# Designing a minibinder for an IbrB-like domain

The target is a bacterial IbrB-like domain-containing protein.

Target sequence: MPVLNVQMIPVEKIRANDYNPNKVATPEMKLLKHSIEEDGYTQPVVTFYDEEDDIYEIVDGFHRYTFAIKYFDLEEIPCTVIK

Starting binder: NRELRRVRRIFERKLRIARRLLRRLQHFHRHGGGDHHEIERLRARFQRTLRDAAFLIGDFVEENPDMDEESARFVAESKAEQRRILKAQFALL

In silico complex, binder last:
């Protein structure tokens, strides 16, 4: 597979379903911590660019995205963009 | 505040380790070389160390919902430093 370049994408341009990382319930926090322990968090989030809305939708790495916002208050996220 | 001092000491030690690991990874990135397995071990150790530091701060916040100004300042400064370290690692991607 071709290697995609990593881009730092502002959080306000990323669309993650109806999930709010600041409203994570206790059972969801346990799953988040488990996912981070199993898969890590330093790899880029995989996104799809929606040209009509000028927004990046998360395809893979939802827990890495959530972890970055909740624990680090990151303003931009390392992403790869697929078609 | 004994709890704050204890958490600060542990956090700062974890950050010193994470920074040391990051410098080694940056060296390999700039110069190439290094054994693939050693680089993988360094990345894994870096990831775990910074993760544990982040969890430590998260747990401290959760356990102290009415924290004083000193503790709040420590948390904010800790998150800022972790962001700097993490952003430097992102530059190696």
């Amino acid at each position: 597979m071709p290697v995609l370049n990593v881009q730092m994408i502002p959080v306000e341009k990323i669309r993650a379903n109806d999930y709010n990382p600041n409203k994570v319930a206790t059972p969801e926090m346990k799953l988040l911590k488990h996912s981070i322990e199993e898969d890590g968090y330093t790899q880029p989030v995989v996104t799809f660019y929606d040209e009509e809305d000028d927004i990046y939708e998360i395809v893979d790495g939802f827990h890495r995205y959530t972890f970055a916002i909740k624990y680090f208050d990151l303003e931009e996220i390392p992403c790869t963009v697929i078609k | 505040n004994r709890e704050l001092r204890r958490v600060r000491r542990i956090f700062e030690r974890k950050l010193r380790i994470a920074r040391r690991l990051l410098r080694r990874l940056q060296h390999f990135h700039r110069h190439g070389g290094g054994d693939h397995h050693e680089i993988e071990r360094l990345r894994a150790r870096f990831q775990r160390t910074l993760r544990d530091a982040a969890f430590l701060i998260g747990d401290f916040v959760e356990e102290n919902p009415d924290m004083d100004e000193e503790s709040a300042r420590f948390v904010a400064e800790s998150k800022a430093e972790q962001r700097r370290i993490l952003k430097a690692q992102f530059a190696l991607l």

All structures and binding outcomes here are computational predictions, not measurements.

## The middle of helix 2 and a site on helix 1

The first mutant has valine in place of the binder's Phe55, which rests against the target's Lys33, Phe67 and Tyr71. With this mutation, predicted binding goes down. No reliable pose emerges, suggesting that valine is too small to anchor this patch. The starting design remains the template for further mutation.

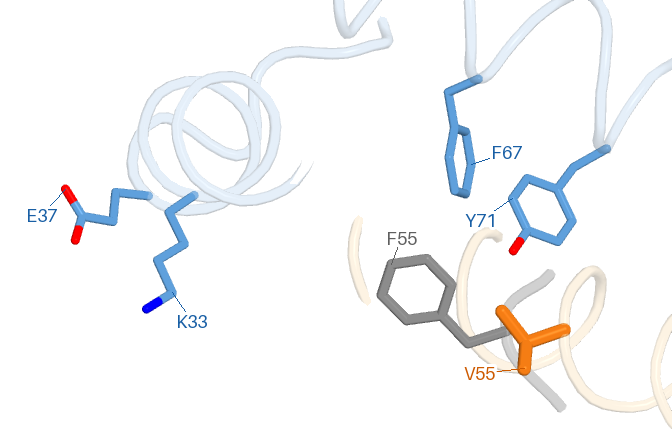
Valine (orange) in place of the binder's Phe55 (gray), with target residues Lys33, Glu37, Phe67 and Tyr71 (blue). The close-ups each come from a single predicted structure, whose polar contacts are dashed; the description keeps to bonds found in a majority of the models.

Next comes alanine in place of Leu21, a helix 1 residue with no lasting target contact. In this mutant, the modelled bond with the target is stronger than in the template. Alanine makes no lasting contact either, so the contacts do not explain the gain. This mutant becomes the template.

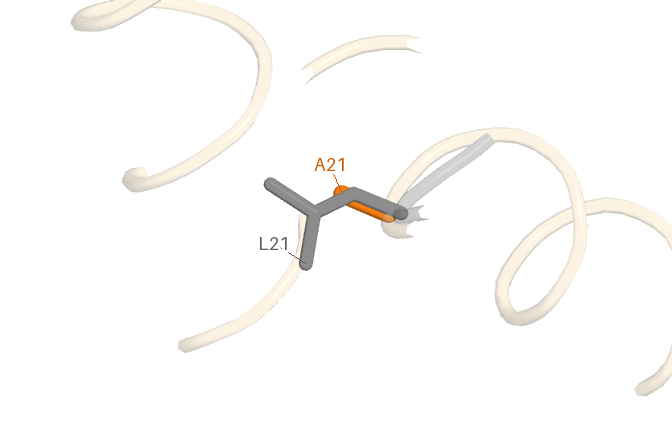
Alanine in place of Leu21, with no target residue near enough to show.

The binder's Arg51 lies against the target's Ile36, Glu37, Tyr41 and Phe67, with a backbone hydrogen bond to Tyr41. Glycine in its place gives a stronger predicted binder. Only the hydrogen bond remains at this position, but Phe55 now reaches the target's Ile36, and Gln82 bonds to the backbone of its Tyr71. Removing the side chain probably lets the helix settle closer. Gly51 is carried forward.

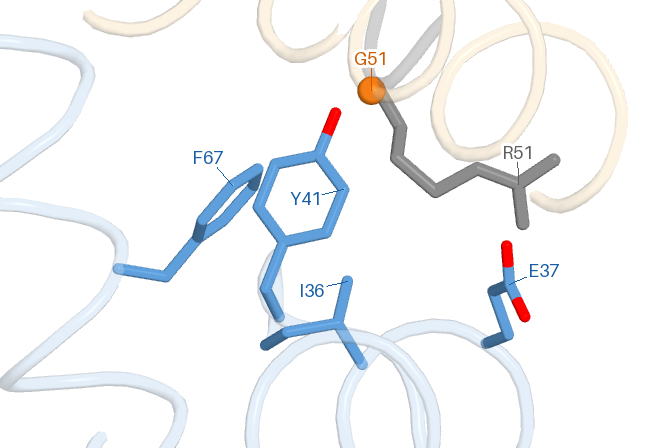
Glycine in place of Arg51, beside target Ile36, Glu37, Tyr41 and Phe67.

Ala54 of the binder sits against the target's Tyr71 and Phe72. If threonine takes its place, predicted binding drops sharply. Threonine adds contact with the target's Phe67, but Phe55 and Gln82 lose hold of Tyr71, and the salt bridge from Lys79 to target Asp73 breaks. A branched, polar side chain seems to crowd this aromatic patch.

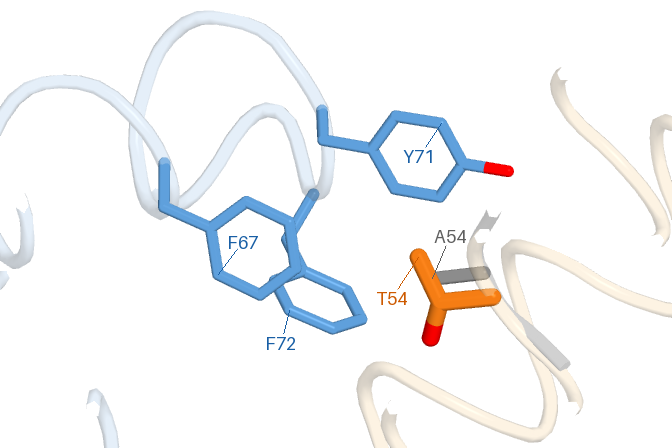
Threonine in place of Ala54, beside target Phe67, Tyr71 and Phe72.

With alanine in place of Gly51, whose backbone bonds to the target's Tyr41, the computed interaction is weaker than the template's. The methyl group touches target Tyr41 and Phe67, but the hydrogen bond disappears, as do the contacts that Phe55 and Gln82 gained with glycine. Even one carbon appears to obstruct a close approach.

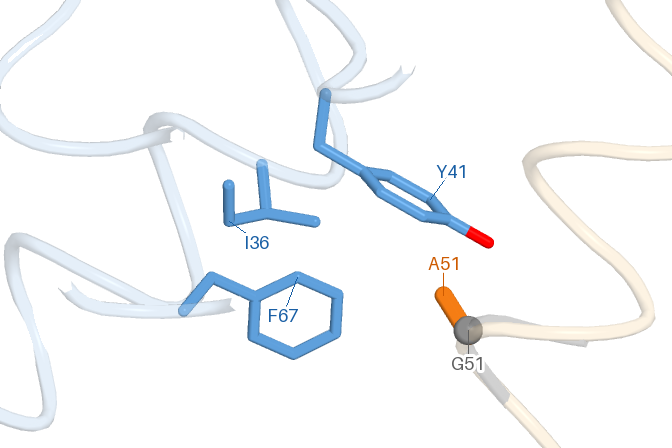
Alanine in place of Gly51, beside target Ile36, Tyr41 and Phe67.

## The target's loop and aromatic patch

The binder's Gln47 lies along the target's Gly40, Tyr41 and Thr42, hydrogen bonding to the loop backbone and the Thr42 side chain. Threonine in its place makes a much weaker predicted binder. Some bonding survives, but the side chain no longer bonds to the loop backbone or touches Gly40. It probably lacks glutamine's reach.

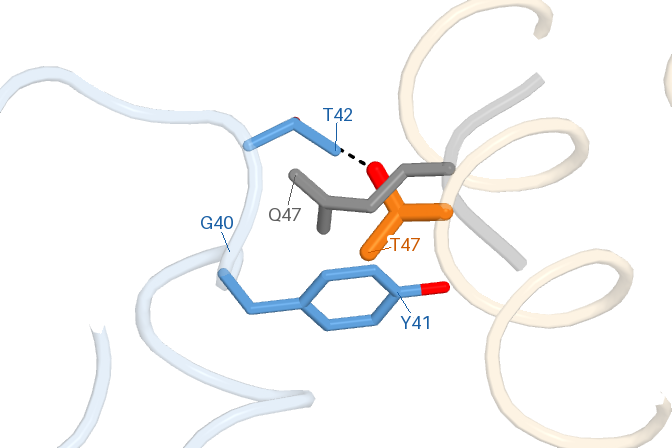
Threonine in place of Gln47, beside target Gly40, Tyr41 and Thr42.

The template's Phe55 touches the target's Lys33, Ile36, Phe67 and Tyr71. If tryptophan replaces it, binding is expected to fall steeply. The larger ring meets target Met29 and Lys33, leaving the aromatic residues, while Ala54 loses target Phe72 and Lys79 loses its salt bridge. Tryptophan is apparently too bulky for the site.

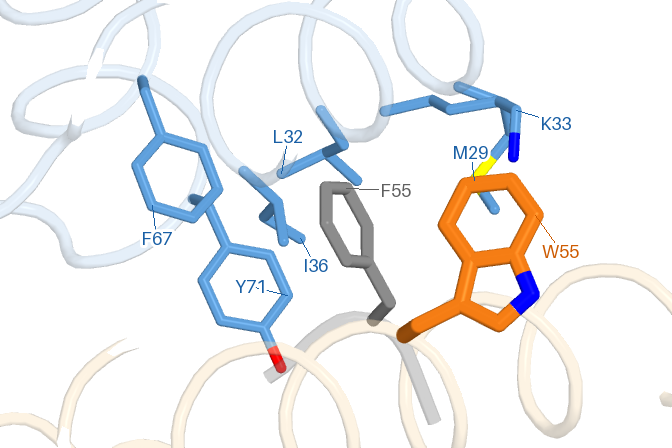
Tryptophan in place of Phe55, among target Met29, Leu32, Lys33, Ile36, Phe67 and Tyr71.

Valine in place of the same Phe55 is now tried on the template carrying Ala21 and Gly51. In this mutant, modelled binding is weaker. Valine keeps the target's Phe67 and Tyr71 but misses Lys33 and Ile36, and a new salt bridge from Lys87 to target Glu75 does not compensate. Phenylalanine seems to fill the space best.

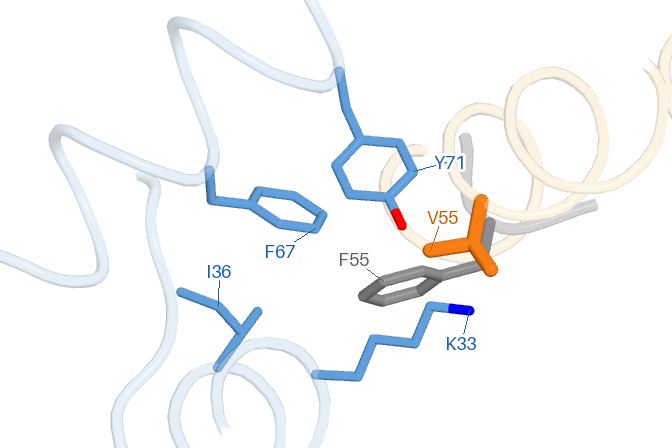
Valine in place of Phe55, beside target Lys33, Ile36, Phe67 and Tyr71.

## Helix 3 and the adjoining surface of helix 2

The binder's Phe90 nestles against the target's Met8, Leu74 and Pro78. Tryptophan in its place yields a weaker predicted binder. It keeps those partners, adds target Ile77 and bonds to the backbone of Thr42, yet Phe55 loses target Ile36. The extra bulk may disturb the fit farther along the interface.

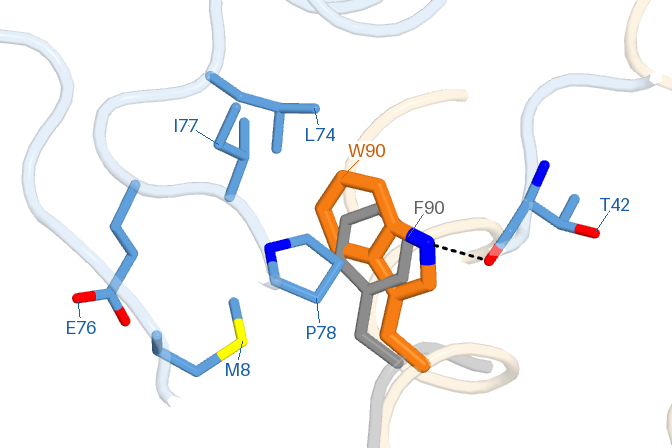
Tryptophan in place of Phe90, among target Met8, Thr42, Leu74, Glu76, Ile77 and Pro78.

Neighbouring Gln89 touches the target's Thr42. If tyrosine takes its place, predicted binding rises. Tyrosine also lies against Thr42, and Phe90 now joins it, although Phe46 loses that contact and Arg83 loses its bond to the backbone of target Phe72. A broad ring may cover the threonine better. This mutant becomes the template.

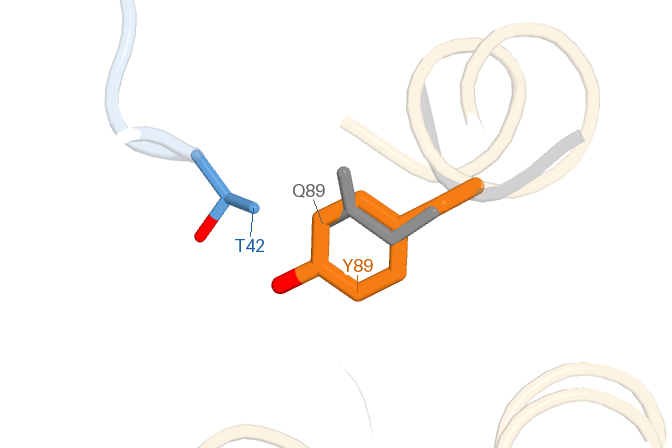
Tyrosine in place of Gln89, beside target Thr42.

The next mutant has glutamate in place of Ala54, which faces the target's Tyr71 and Phe72. Its computed bond with the target is far weaker than the template's, and no dependable pose is found. As with threonine, space is probably short, and burying a charge among aromatic rings would add to the cost.

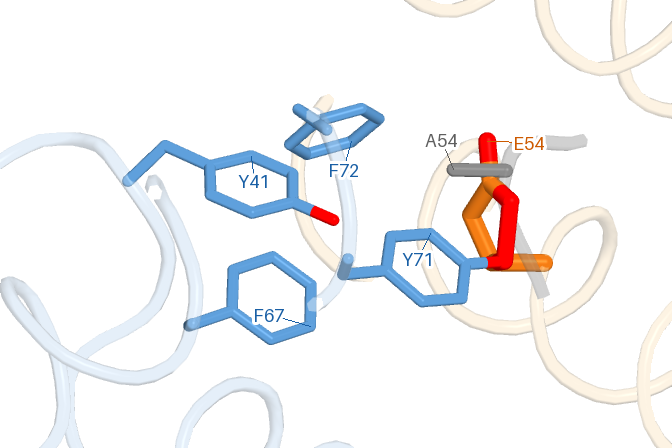
Glutamate in place of Ala54, near target Tyr41, Phe67, Tyr71 and Phe72.

Leu93, at the binder's tail, touches the target's Val6 and Pro78. Valine in its place gives a weaker predicted binder. It makes no persistent contact, and Phe90 loses target Met8. The shorter side chain probably cannot reach this hydrophobic surface.

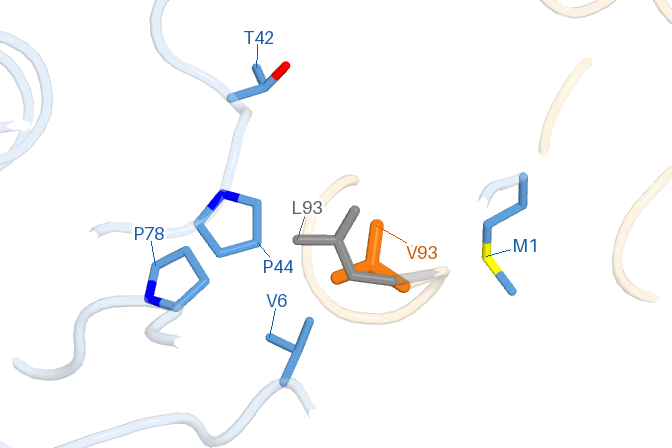
Valine in place of Leu93, near target Met1, Val6, Thr42, Pro44 and Pro78.

Phe46 on helix 2 only grazes the target's Tyr41 and Thr42. If leucine replaces it, predicted binding nevertheless falls sharply. Leucine just brushes Tyr41. Arg83 regains its backbone bond, while Gln82 loses target Tyr71 and Leu93 loses target Pro78. The local contacts explain little, though the ring may help position the binder's helices.

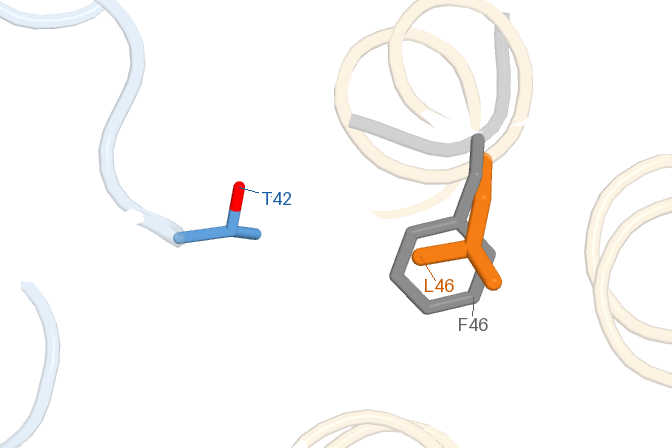
Leucine in place of Phe46, beside target Thr42.

The binder's Lys79 forms a salt bridge with the target's Asp73. With asparagine in its place, the modelled interaction is far weaker, and no trustworthy pose results. Short, neutral asparagine cannot form a salt bridge, which suggests that this charge pair helps locate helix 3.

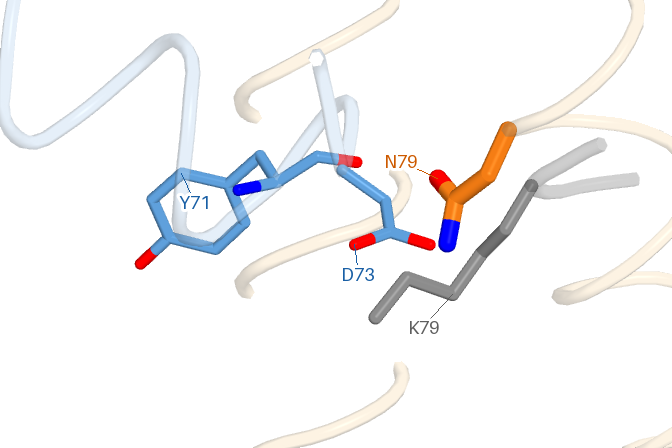
Asparagine in place of Lys79, near target Tyr71 and Asp73.

## Around Thr42 and the binder's tail

Phenylalanine in place of Gln47, which hydrogen bonds to the target's Tyr41 and Thr42, makes a much weaker predicted binder. The pose shifts, and the ring lies against target Ile36, Tyr41 and Phe67. New contacts form, including a salt bridge from Asp52 to target Lys33, but Gly51 loses its hydrogen bond and Phe55 loses Ile36 and Phe67. The loop seems to need a polar partner as well as a long one.

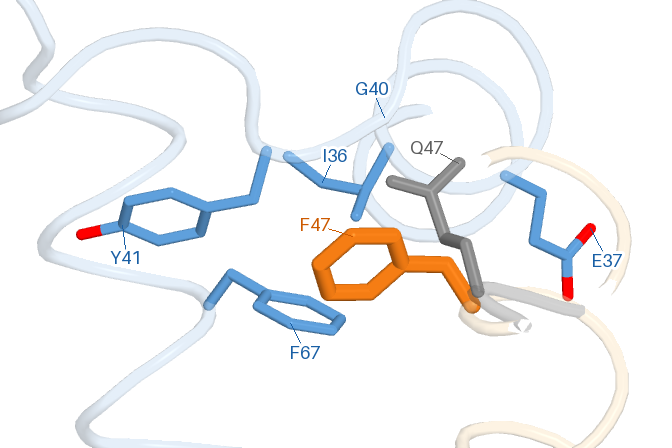
Phenylalanine in place of Gln47, with the old binder overlaid on the new pose, near target Ile36, Glu37, Gly40, Tyr41 and Phe67.

The template's Tyr89 rests on the target's Thr42. If glutamate takes its place, predicted binding drops steeply. Glutamate touches Thr42 and hydrogen bonds to it, but Gln47 and Gly51 lose their backbone bonds to target Tyr41, and Phe55 picks up target Met29 and Lys30. Negative charge here may unsettle helix 2 in a way that neutral glutamine and tyrosine do not.

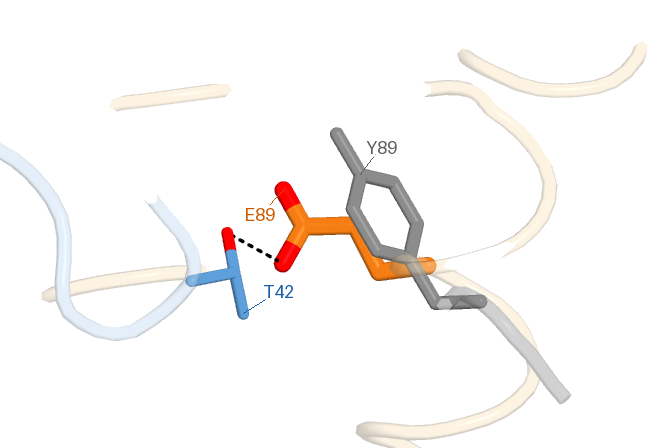
Glutamate in place of Tyr89, beside target Thr42.

With alanine in place of Leu93, which touches the target's Val6 and Pro78, computed binding is much weaker than the template's. Alanine holds no lasting contact. Its larger penalty compared with valine fits a need for hydrophobic reach.

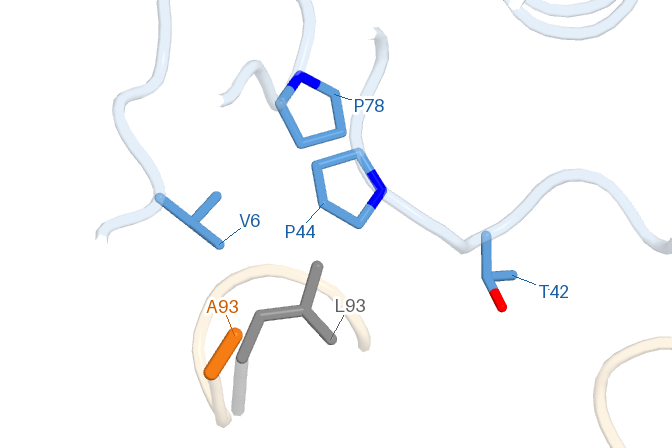
Alanine in place of Leu93, near target Val6, Thr42, Pro44 and Pro78.

## What the target wants

The best design carries Ala21, Gly51 and Tyr89. It has a confidently modelled interface and is predicted to bind far better than the starting design.

Final binder: NRELRRVRRIFERKLRIARRALRRLQHFHRHGGGDHHEIERLRARFQRTLGDAAFLIGDFVEENPDMDEESARFVAESKAEQRRILKAYFALL

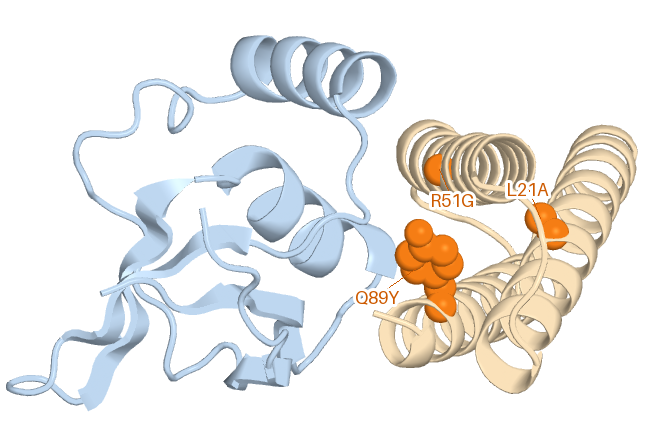
The final complex, with the target pale blue, the binder pale orange and side chains that differ from the start as orange spheres.

On helix 2, the predictions favor glutamine at 47 to hydrogen bond with the target's Gly40–Thr42 loop, glycine at 51 and alanine at 54 for a close approach, and phenylalanine at 55 against the target's Ile36, Phe67 and Tyr71. They also prefer Phe46 and Ala21, for reasons the contacts leave unclear.

On helix 3 and the tail, they favor lysine at 79 opposite the target's Asp73, tyrosine at 89 over its Thr42, and Phe90 and Leu93 on the hydrophobic surface formed by its Val6, Met8, Leu74 and Pro78. The binder's Leu50, Gln82, Arg83 and Leu86 surround the target's Phe72, but are untested.

The predictions discourage added bulk at 51 and 54, tryptophan at 55 or 90, glutamate at 54 or 89, a ring at 47, and shorter side chains at 46, 47, 55, 79 or 93. A new local contact is seldom favored when it costs the fit elsewhere.